# A minibinder against the phosphohistidine phosphatase SixA

The binder covered a surface of bacterial SixA where loops rich in aromatic residues and prolines lay beside a cluster of charged side chains.

Target sequence: MKLLLVRHAIAEDTETFNAAGGGSDALRPLTEAGRKKMRKGANRLRTQLSGIDLLASSPLLRARETADIIARAFGEVPVVERTELDYHAPVEVALGWLEQLPGSGTVLVVGHQPHLGLLAGLLLTGAARPLIAFRKGGAALLEFPDRISAGEGVLHWVLTASQLRSLKQD

Starting design, a helical minibinder of 77 residues: VRRSRRRDDDEDDSDDDLEYRVYYEFMPKKAEIYKKGKKKGLSLEEILEILEKLFDRLYRKALRRHRRHHHHRHRNV

Computed backbone of the complex, before any changes:
Amino acid sequence: MKLLLVRHAIAEDTETFNAAGGGSDALRPLTEAGRKKMRKGANRLRTQLSGIDLLASSPLLRARETADIIARAFGEVPVVERTELDYHAPVEVALGWLEQLPGSGTVLVVGHQPHLGLLAGLLLTGAARPLIAFRKGGAALLEFPDRISAGEGVLHWVLTASQLRSLKQD
Amino acid sequence: VRRSRRRDDDEDDSDDDLEYRVYYEFMPKKAEIYKKGKKKGLSLEEILEILEKLFDRLYRKALRRHRRHHHHRHRNV
């Protein structure tokens, strides 16, 4: 099975959001520039995948908005929010959920740094260490021979958001 | 060396540095709280509420320290 790890796109600056009376950090949205760049990257990502069987997101708005953009690019794929992908959760909790998934198809998850880098370390090496330095809107493709399991992942690629936008489109 | 060598918004992660520092301080406390919460039979949602409050406290503390350090450096210039 294939697993894509995606870091949410460019969000509003935290201090700017707070100064505008924005409320909870969970509600801090993407910038318009972040949305535009993510739309381009998501459209180019379509050339790398045959489709998405499960599209999951952290419940934080910036991750959900990123997932919604990807969903539209892939033909309105349903988005499922998972609390296990919230960066406040231990990465082992995210792994526990991923291990319950079927051993076939393509799963895409949208999350946060450094949580995703630690999760990638756990999936690729068996240890939760900061293995991948995801950029905002960047992605990594992992493959597993069967179900997702710690230390069993094979890394196919890591791309920044600008590298995703540079992929050729058919 | 010029700061203007940055050419793309995707490559500017300077706002992440404080968040990363706070996250790595948070990690061992997160693991401890998660273990204790599970032993007490708390749901994931209940444990996350505790963890969110802890992260917010650590972030606010780090932000105050960052502002003092940044402010102090400007005064000495």

All structures described here, and every gain, loss or neutral effect, came from computation rather than measurement. Each step altered the best design so far, called the reference. Substituted residues always belonged to the binder, and the partners they contacted to the target.

## Step 1: Asp9Glu/Leu48Asn

Asp9, in the binder's first helix, grazed target Ile10 and Lys37, while Leu48, in the third, packed against His88 and Ala89. The computed verdict on Asp9Glu/Leu48Asn was that it strongly destabilized binding. No reliable pose emerged, so neither substitution could be singled out. The starting design remained the reference.

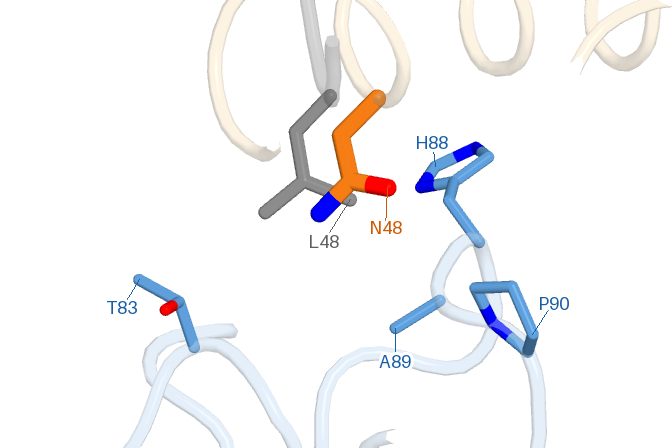
Leu48Asn near target Thr83, His88, Ala89 and Pro90, with the old side chain gray, the new one orange and target residues blue. Each close-up shows one of several predicted models, with close polar atoms joined by dashes; the description keeps to bonds found in a majority of the models.

## Step 2: Asp8Gln/Glu11Asn/Tyr34Lys

Asp8 brushed target Ser162 and Arg165, the loop residue Glu11 rested on Arg135, and Tyr34, in the second helix, covered Pro90 and Val93. Our calculations indicated that these substitutions greatly disfavored complex formation, and they were dropped. The binder could not be placed with confidence. A charged lysine may have suited the nonpolar patch poorly, although its effect was not isolated.

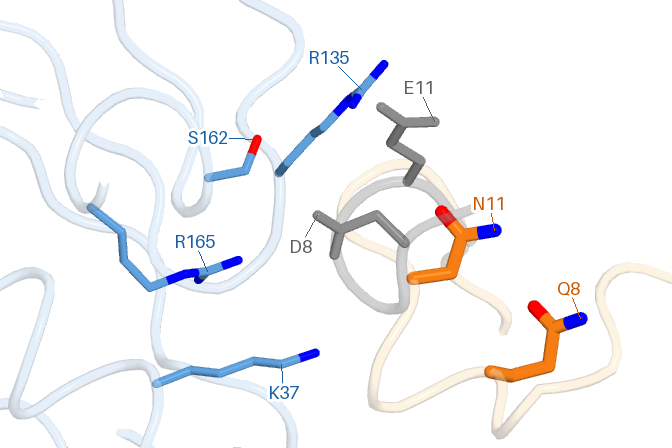
Glu11Asn and Asp8Gln with target Lys37, Arg135, Ser162 and Arg165.

## Step 3: Lys30His/Tyr34Met

Lys30 hydrogen-bonded to the target backbone at Tyr87 and Ala89 and packed on Ala89 and Pro90, beside the Pro90 and Val93 patch under Tyr34. In the Lys30His/Tyr34Met variant, the predicted interaction was severely weakened, and the reference stood. Again there was no dependable pose. Both variants lacking Tyr34 had lost theirs, suggesting, without proving, that its broad ring helped seat the helix.

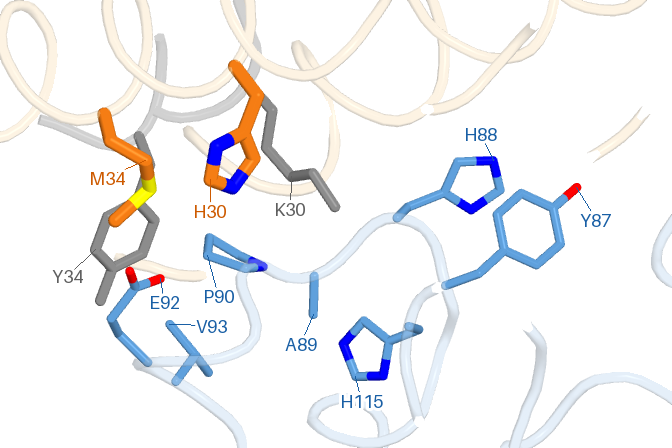
Lys30His and Tyr34Met beside target residues Tyr87 to Pro90 and Val93.

## Step 4: Asp9Glu/Glu11Gly/Phe55Val

Asp9 lay lightly against target Ile10 and Lys37, Glu11 against Arg135, and Phe55, in the third helix, packed on Tyr87 and His88. This change was predicted to destabilize binding and was not kept. Glu9 gained a backbone hydrogen bond with Lys37 and touched Ser162, but Gly11 left Arg135, and binder Asp10 lost its salt bridge to Lys37. Val55 kept both aromatic partners, though presumably covering less of them.

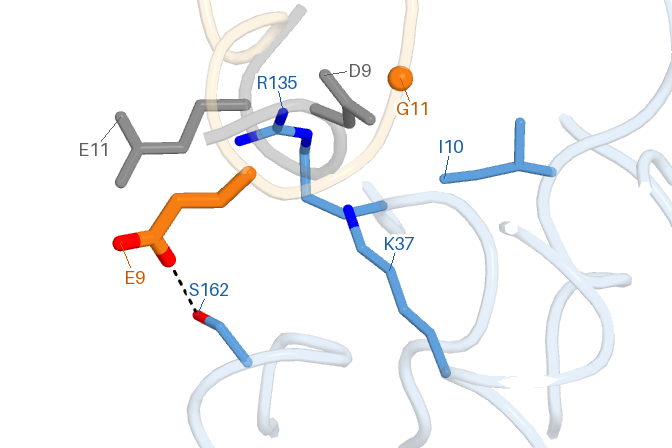
Asp9Glu and Glu11Gly with target Ile10, Lys37, Arg135 and Ser162.

## Step 5: Phe26Leu/Lys30Gln

Phe26 packed on target His88, one helical turn from Lys30 and its bonds to the Tyr87 and Ala89 backbone. The calculations indicated that Phe26Leu/Lys30Gln favored complex formation, and it became the reference. Leu26 hardly reached His88, but Gln30 now packed on that residue and bonded to its backbone, keeping the earlier bonds. An amide can both donate and accept hydrogen bonds, which may have suited this loop, although the credit belonged to the pair.

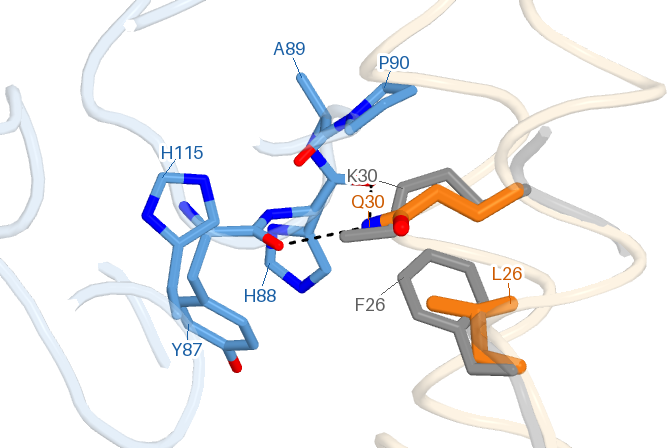
Lys30Gln and Phe26Leu with target Tyr87, His88, Ala89 and Pro90.

## Step 6: Gln30Leu/Arg67Lys

Gln30 bonded to the target backbone from Tyr87 to Ala89, and Arg67 formed a salt bridge with Glu15. In this variant, the modelled interaction was much weaker, so the reference was retained. Leu30 only skimmed His88 and Pro90, and Lys67 lost the salt bridge despite keeping its charge. A nonpolar side chain was plausibly a poor neighbor for the loop's polar backbone.

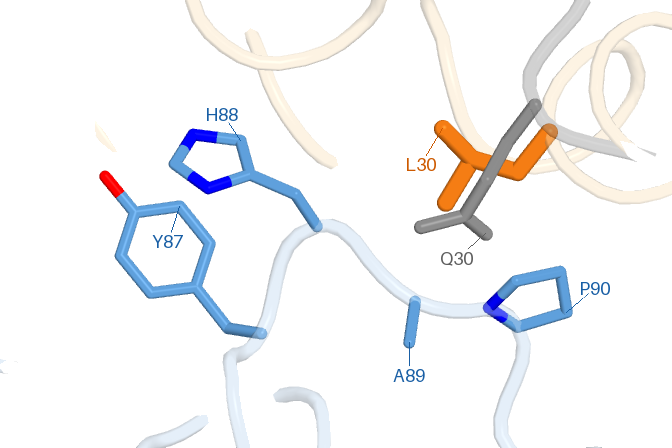
Gln30Leu beside target residues Tyr87 to Pro90.

## Step 7: Tyr23Phe/Leu44Phe

Tyr23 nestled among target Tyr87, Pro114 and Leu118, while Leu44 packed on Thr83, Glu84 and Val93. The computed verdict was a large loss of binding stability, and the pair was discarded. Both phenylalanines kept the old partners, with Phe23 adding His115 and Phe44 adding Ala89. The contacts therefore did not explain the loss. The missing hydroxyl or crowding at position 44 might have been responsible.

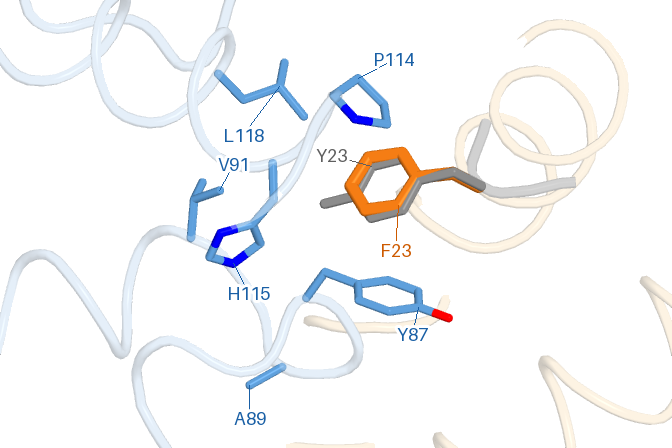
Tyr23Phe with target Tyr87, Pro114, His115 and Leu118.

## Step 8: Asp10Pro/Glu52Arg/Arg67Ile

In the reference, Asp10 touched target Ala161, bonded to the Ser162 backbone and paired with Arg165. Glu52 packed on His88, and Arg67 paired with Glu15. Our calculations found these substitutions roughly neutral toward complex formation, and the reference stayed. Pro10 gave up the aspartate's contacts and Ile67 merely packed on Glu15, but Arg52 formed a salt bridge with Asp86. Gains and losses may have cancelled.

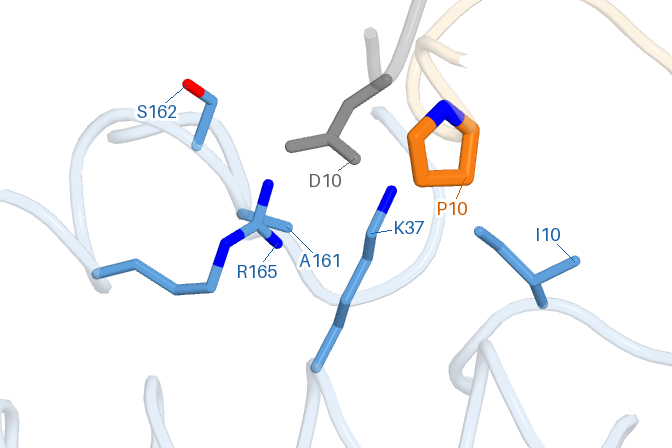
Asp10Pro with target Lys37, Ala161, Ser162 and Arg165.

## Step 9: Gln30Leu/Leu51Ile

Gln30 held the backbone around target His88, and Leu51 packed on that histidine from the third helix. In the Gln30Leu/Leu51Ile variant, the interaction was predicted to be greatly weakened, and it was set aside. Ile51 still touched His88, whereas Leu30 again made only glancing contact, and binder Arg67 lost its bridge to Glu15. A large loss with different companion substitutions pointed toward Leu30 as the common cause.

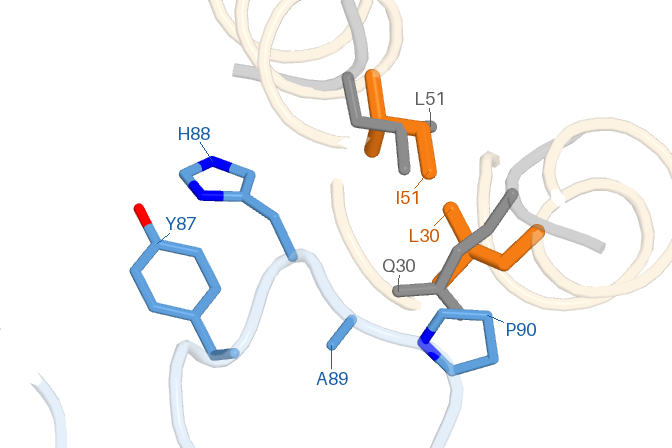
Gln30Leu and Leu51Ile with target residues Tyr87 to Pro90.

## Step 10: Asp10Glu/Tyr20Asp

Asp10 engaged target Ala161, Ser162 and Arg165, while Tyr20, in the second helix, lay on Gln113 and Pro114. The change was computed to destabilize binding and was not adopted. Glu10 only brushed Arg135, although binder Asp9 took over the bond to Ser162. Asp20 scarcely reached the tyrosine's partners, and a short, charged side chain probably made a poor cover for proline.

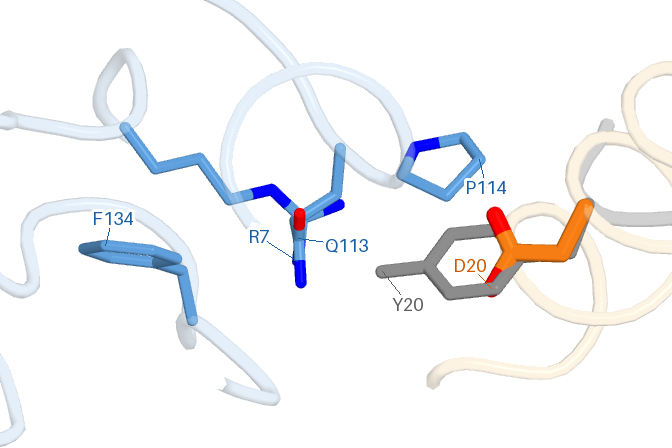
Tyr20Asp with target Arg7, Gln113, Pro114 and Phe134.

## Step 11: Asp16Glu/Gln30Arg

Asp16 formed salt bridges with target Arg7 and Lys136, and Gln30 bonded to the backbone from Tyr87 to Ala89. The calculations indicated little effect on complex formation, leaving the reference unchanged. Glu16 made no lasting contact, and Arg30 only packed on Pro90. New hydrogen bonds from binder Tyr23 to the Tyr87 backbone and from binder Glu45 to Thr83 may have compensated.

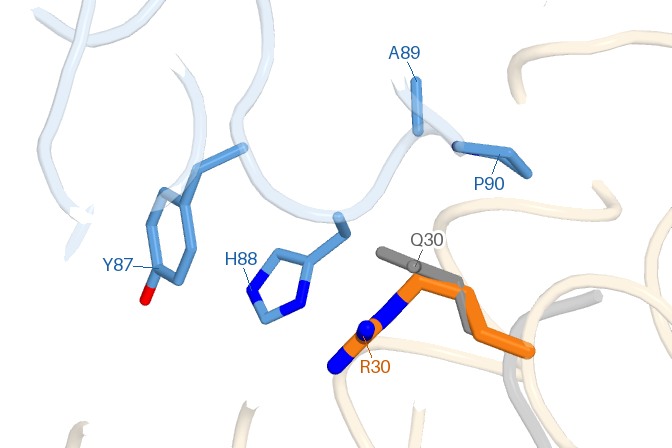
Gln30Arg beside target residues Tyr87 to Pro90.

## Step 12: Glu19Arg/Gln30Thr

Glu19 paired with target Arg28, while Gln30 lay along the His88 loop. In this variant, the predicted interaction was essentially preserved, and the reference was kept. Arg19 sat near the like charge of Arg28 but found a salt bridge with Asp25 and a hydrogen bond with Thr14. Thr30 packed only on Pro90. The glutamine's backbone bonds thus seemed dispensable here, so their loss alone was unlikely to explain the leucine results.

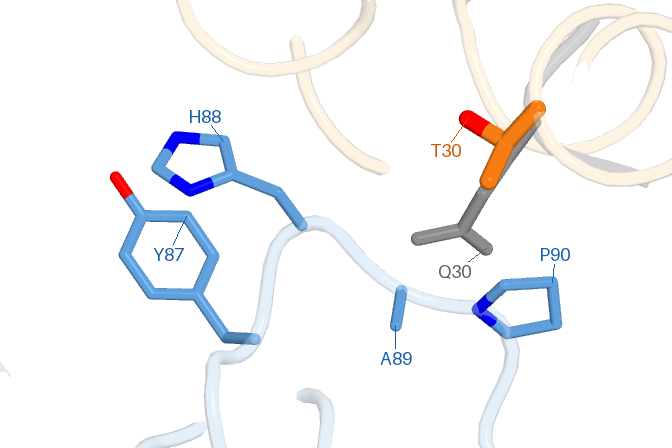
Gln30Thr beside target residues Tyr87 to Pro90.

## Step 13: Tyr20Asp/Arg67Asn

Tyr20 covered target Gln113 and Pro114, and Arg67 bridged to Glu15. The computed verdict was strongly destabilizing for binding, and the pair was rejected. Both new side chains fell almost out of contact. Since isoleucine had been tolerated at position 67 in another combination, the lost salt bridge was probably not the whole cause, and Asp20 again came under suspicion.

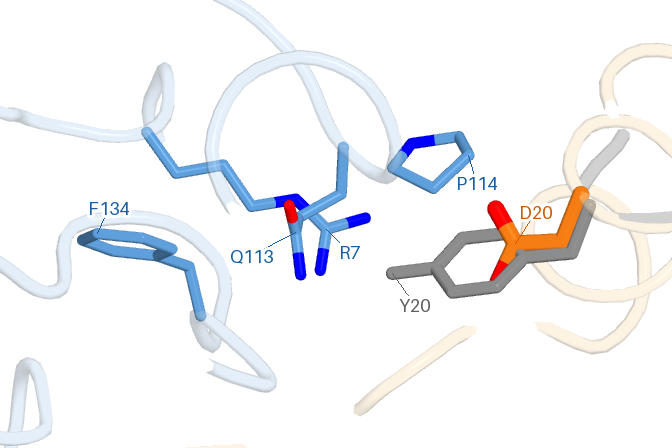
Tyr20Asp with target Arg7, Gln113, Pro114 and Phe134.

## Step 14: Glu19Thr/Glu52Thr/Phe55Gln

Glu19 paired with target Arg28, Glu52 rested on His88, and Phe55 packed on Tyr87 and His88. Our calculations indicated that this set heavily disfavored complex formation, so it was not carried forward. Thr19 had no stable partner, while Thr52 stayed on His88. Gln55 kept both neighbors and even hydrogen-bonded to them, but these bonds may have been a poor exchange for aromatic packing.

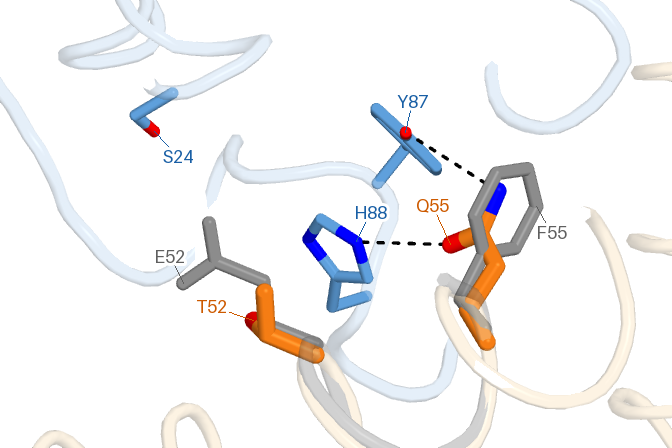
Phe55Gln and Glu52Thr with target Ser24, Tyr87 and His88.

## Step 15: Tyr20Met/Tyr24Met/Phe55Ser

Tyr20 and Tyr24 both lay on target Pro114, with Tyr20 also touching Gln113, and Phe55 met Tyr87 and His88. In this variant, the modelled interaction was weakened, and the reference held. Met20 kept only Pro114, Met24 had no persistent contact, and Ser55 bonded to His88 but left Tyr87. New salt bridges elsewhere apparently did not make up for the missing rings.

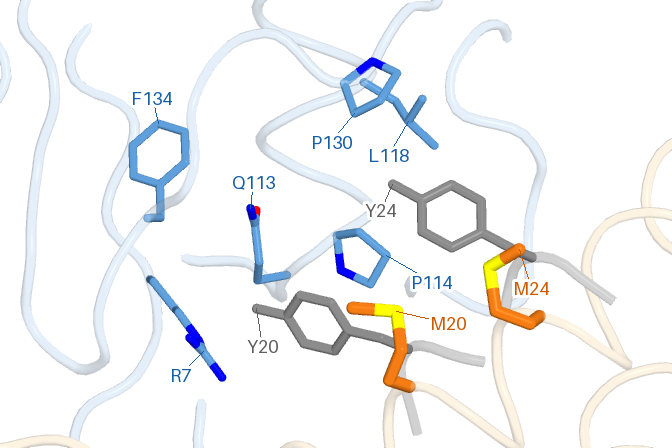
Tyr20Met and Tyr24Met with target Gln113, Pro114, Leu118 and Pro130.

## Step 16: Asp10Glu/Glu11Gly/Tyr20Thr

Asp10 engaged target Ala161, Ser162 and Arg165, Glu11 by now only grazed Arg135, and Tyr20 covered Gln113 and Pro114. The predicted verdict was about neutral for binding, so the reference was unchanged. Glu10 just brushed Arg135, Gly11 had no regular partner, and Thr20 still packed on Pro114. Position 20 evidently did not require a ring, and the tolerance of Glu10 here implicated Asp20 in step 10.

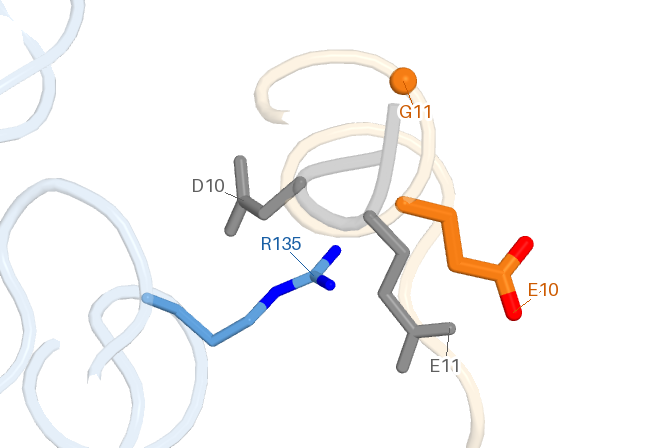
Asp10Glu and Glu11Gly near target Arg135, with the old binder laid onto the new pose.

## Step 17: Asp13Ser/Gln30Asp

The binder's loop residue Asp13 formed salt bridges with target Arg7 and Arg135, and Gln30 bonded to the His88 loop. The calculations indicated that Asp13Ser/Gln30Asp disfavored complex formation, and it was dropped. Ser13 only packed on Lys136, and Asp30 only on Pro90. Arginine and threonine had been tolerated with that same contact at position 30, so the cost more likely came from the lost salt bridges or from a negative charge near backbone carbonyls.

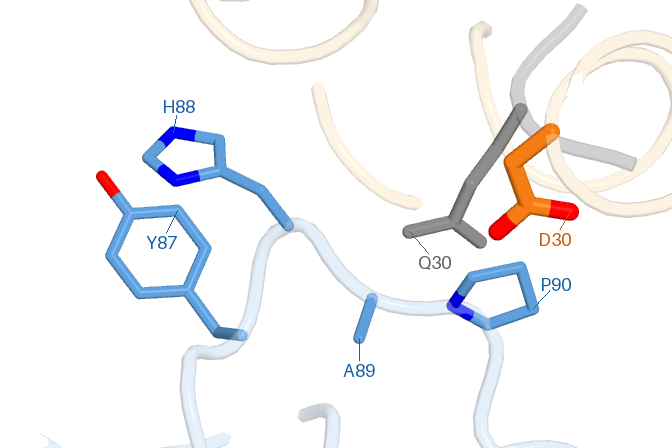
Gln30Asp beside target residues Tyr87 to Pro90.

## Step 18: Ala31Met/Leu48Asn/His69Lys

Ala31 scarcely reached target Pro90, Leu48 packed on Thr83, Asp86, His88 and Ala89, and His69 had no consistent partner. In this variant, the predicted interaction was strengthened, and it became the reference. Met31 extended onto Pro90 and Glu92, Asn48 bonded to the Thr83 backbone and packed on Asp86, and Lys69 stayed clear of the target. Added packing and a polar match could each have helped. Leu48Asn had also appeared in step 1, so its effect probably depended on the accompanying residues.

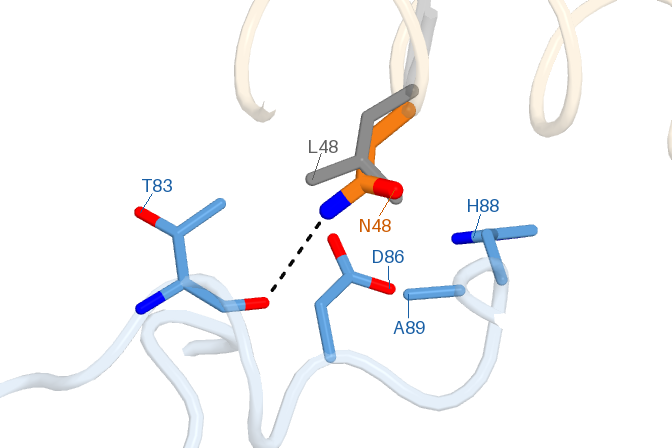
Leu48Asn with target Thr83, Asp86, His88 and Ala89.

## The final design

The best design overall was Phe26Leu/Lys30Gln/Ala31Met/Leu48Asn/His69Lys. It was predicted to bind better than the starting design, with a confidently modelled interface.

Final sequence: VRRSRRRDDDEDDSDDDLEYRVYYELMPKQMEIYKKGKKKGLSLEEINEILEKLFDRLYRKALRRHRRKHHHRHRNV

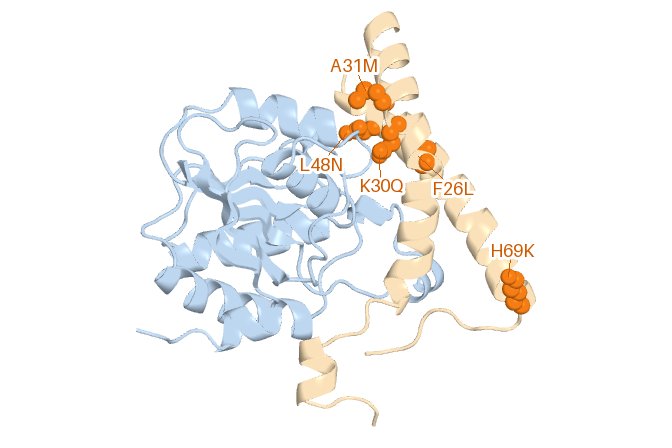
The whole final complex, with the target pale blue, the binder pale orange and the side chains that differ from the start as orange spheres.

## What SixA wants from a binder

The predictions favored close packing around the target's Tyr87 to Val93 stretch and Pro114. In the binder, that meant keeping Tyr23, Tyr24, Tyr34 and Phe55, supported by Met27, Leu44 and Leu51. Position 20 accepted tyrosine or threonine against Pro114. The improved designs carried glutamine at position 30 for the loop backbone, together with Leu26, and later added a long methionine at 31 for Pro90 and a polar asparagine at 48 for Thr83.

At the charged edge, the favored design kept binder Asp13 and Asp16 near target Arg7, Glu19 near Arg28, and Arg67 near Glu15, although several such pairs could be traded at little predicted cost.

The calculations argued against leucine and perhaps aspartate at binder position 30, aspartate at 20, replacement of Tyr34 or Phe55, and the Tyr23Phe/Leu44Phe pair. Because substitutions always came in groups, these preferences remained inferences, firmest where a result recurred with different companions.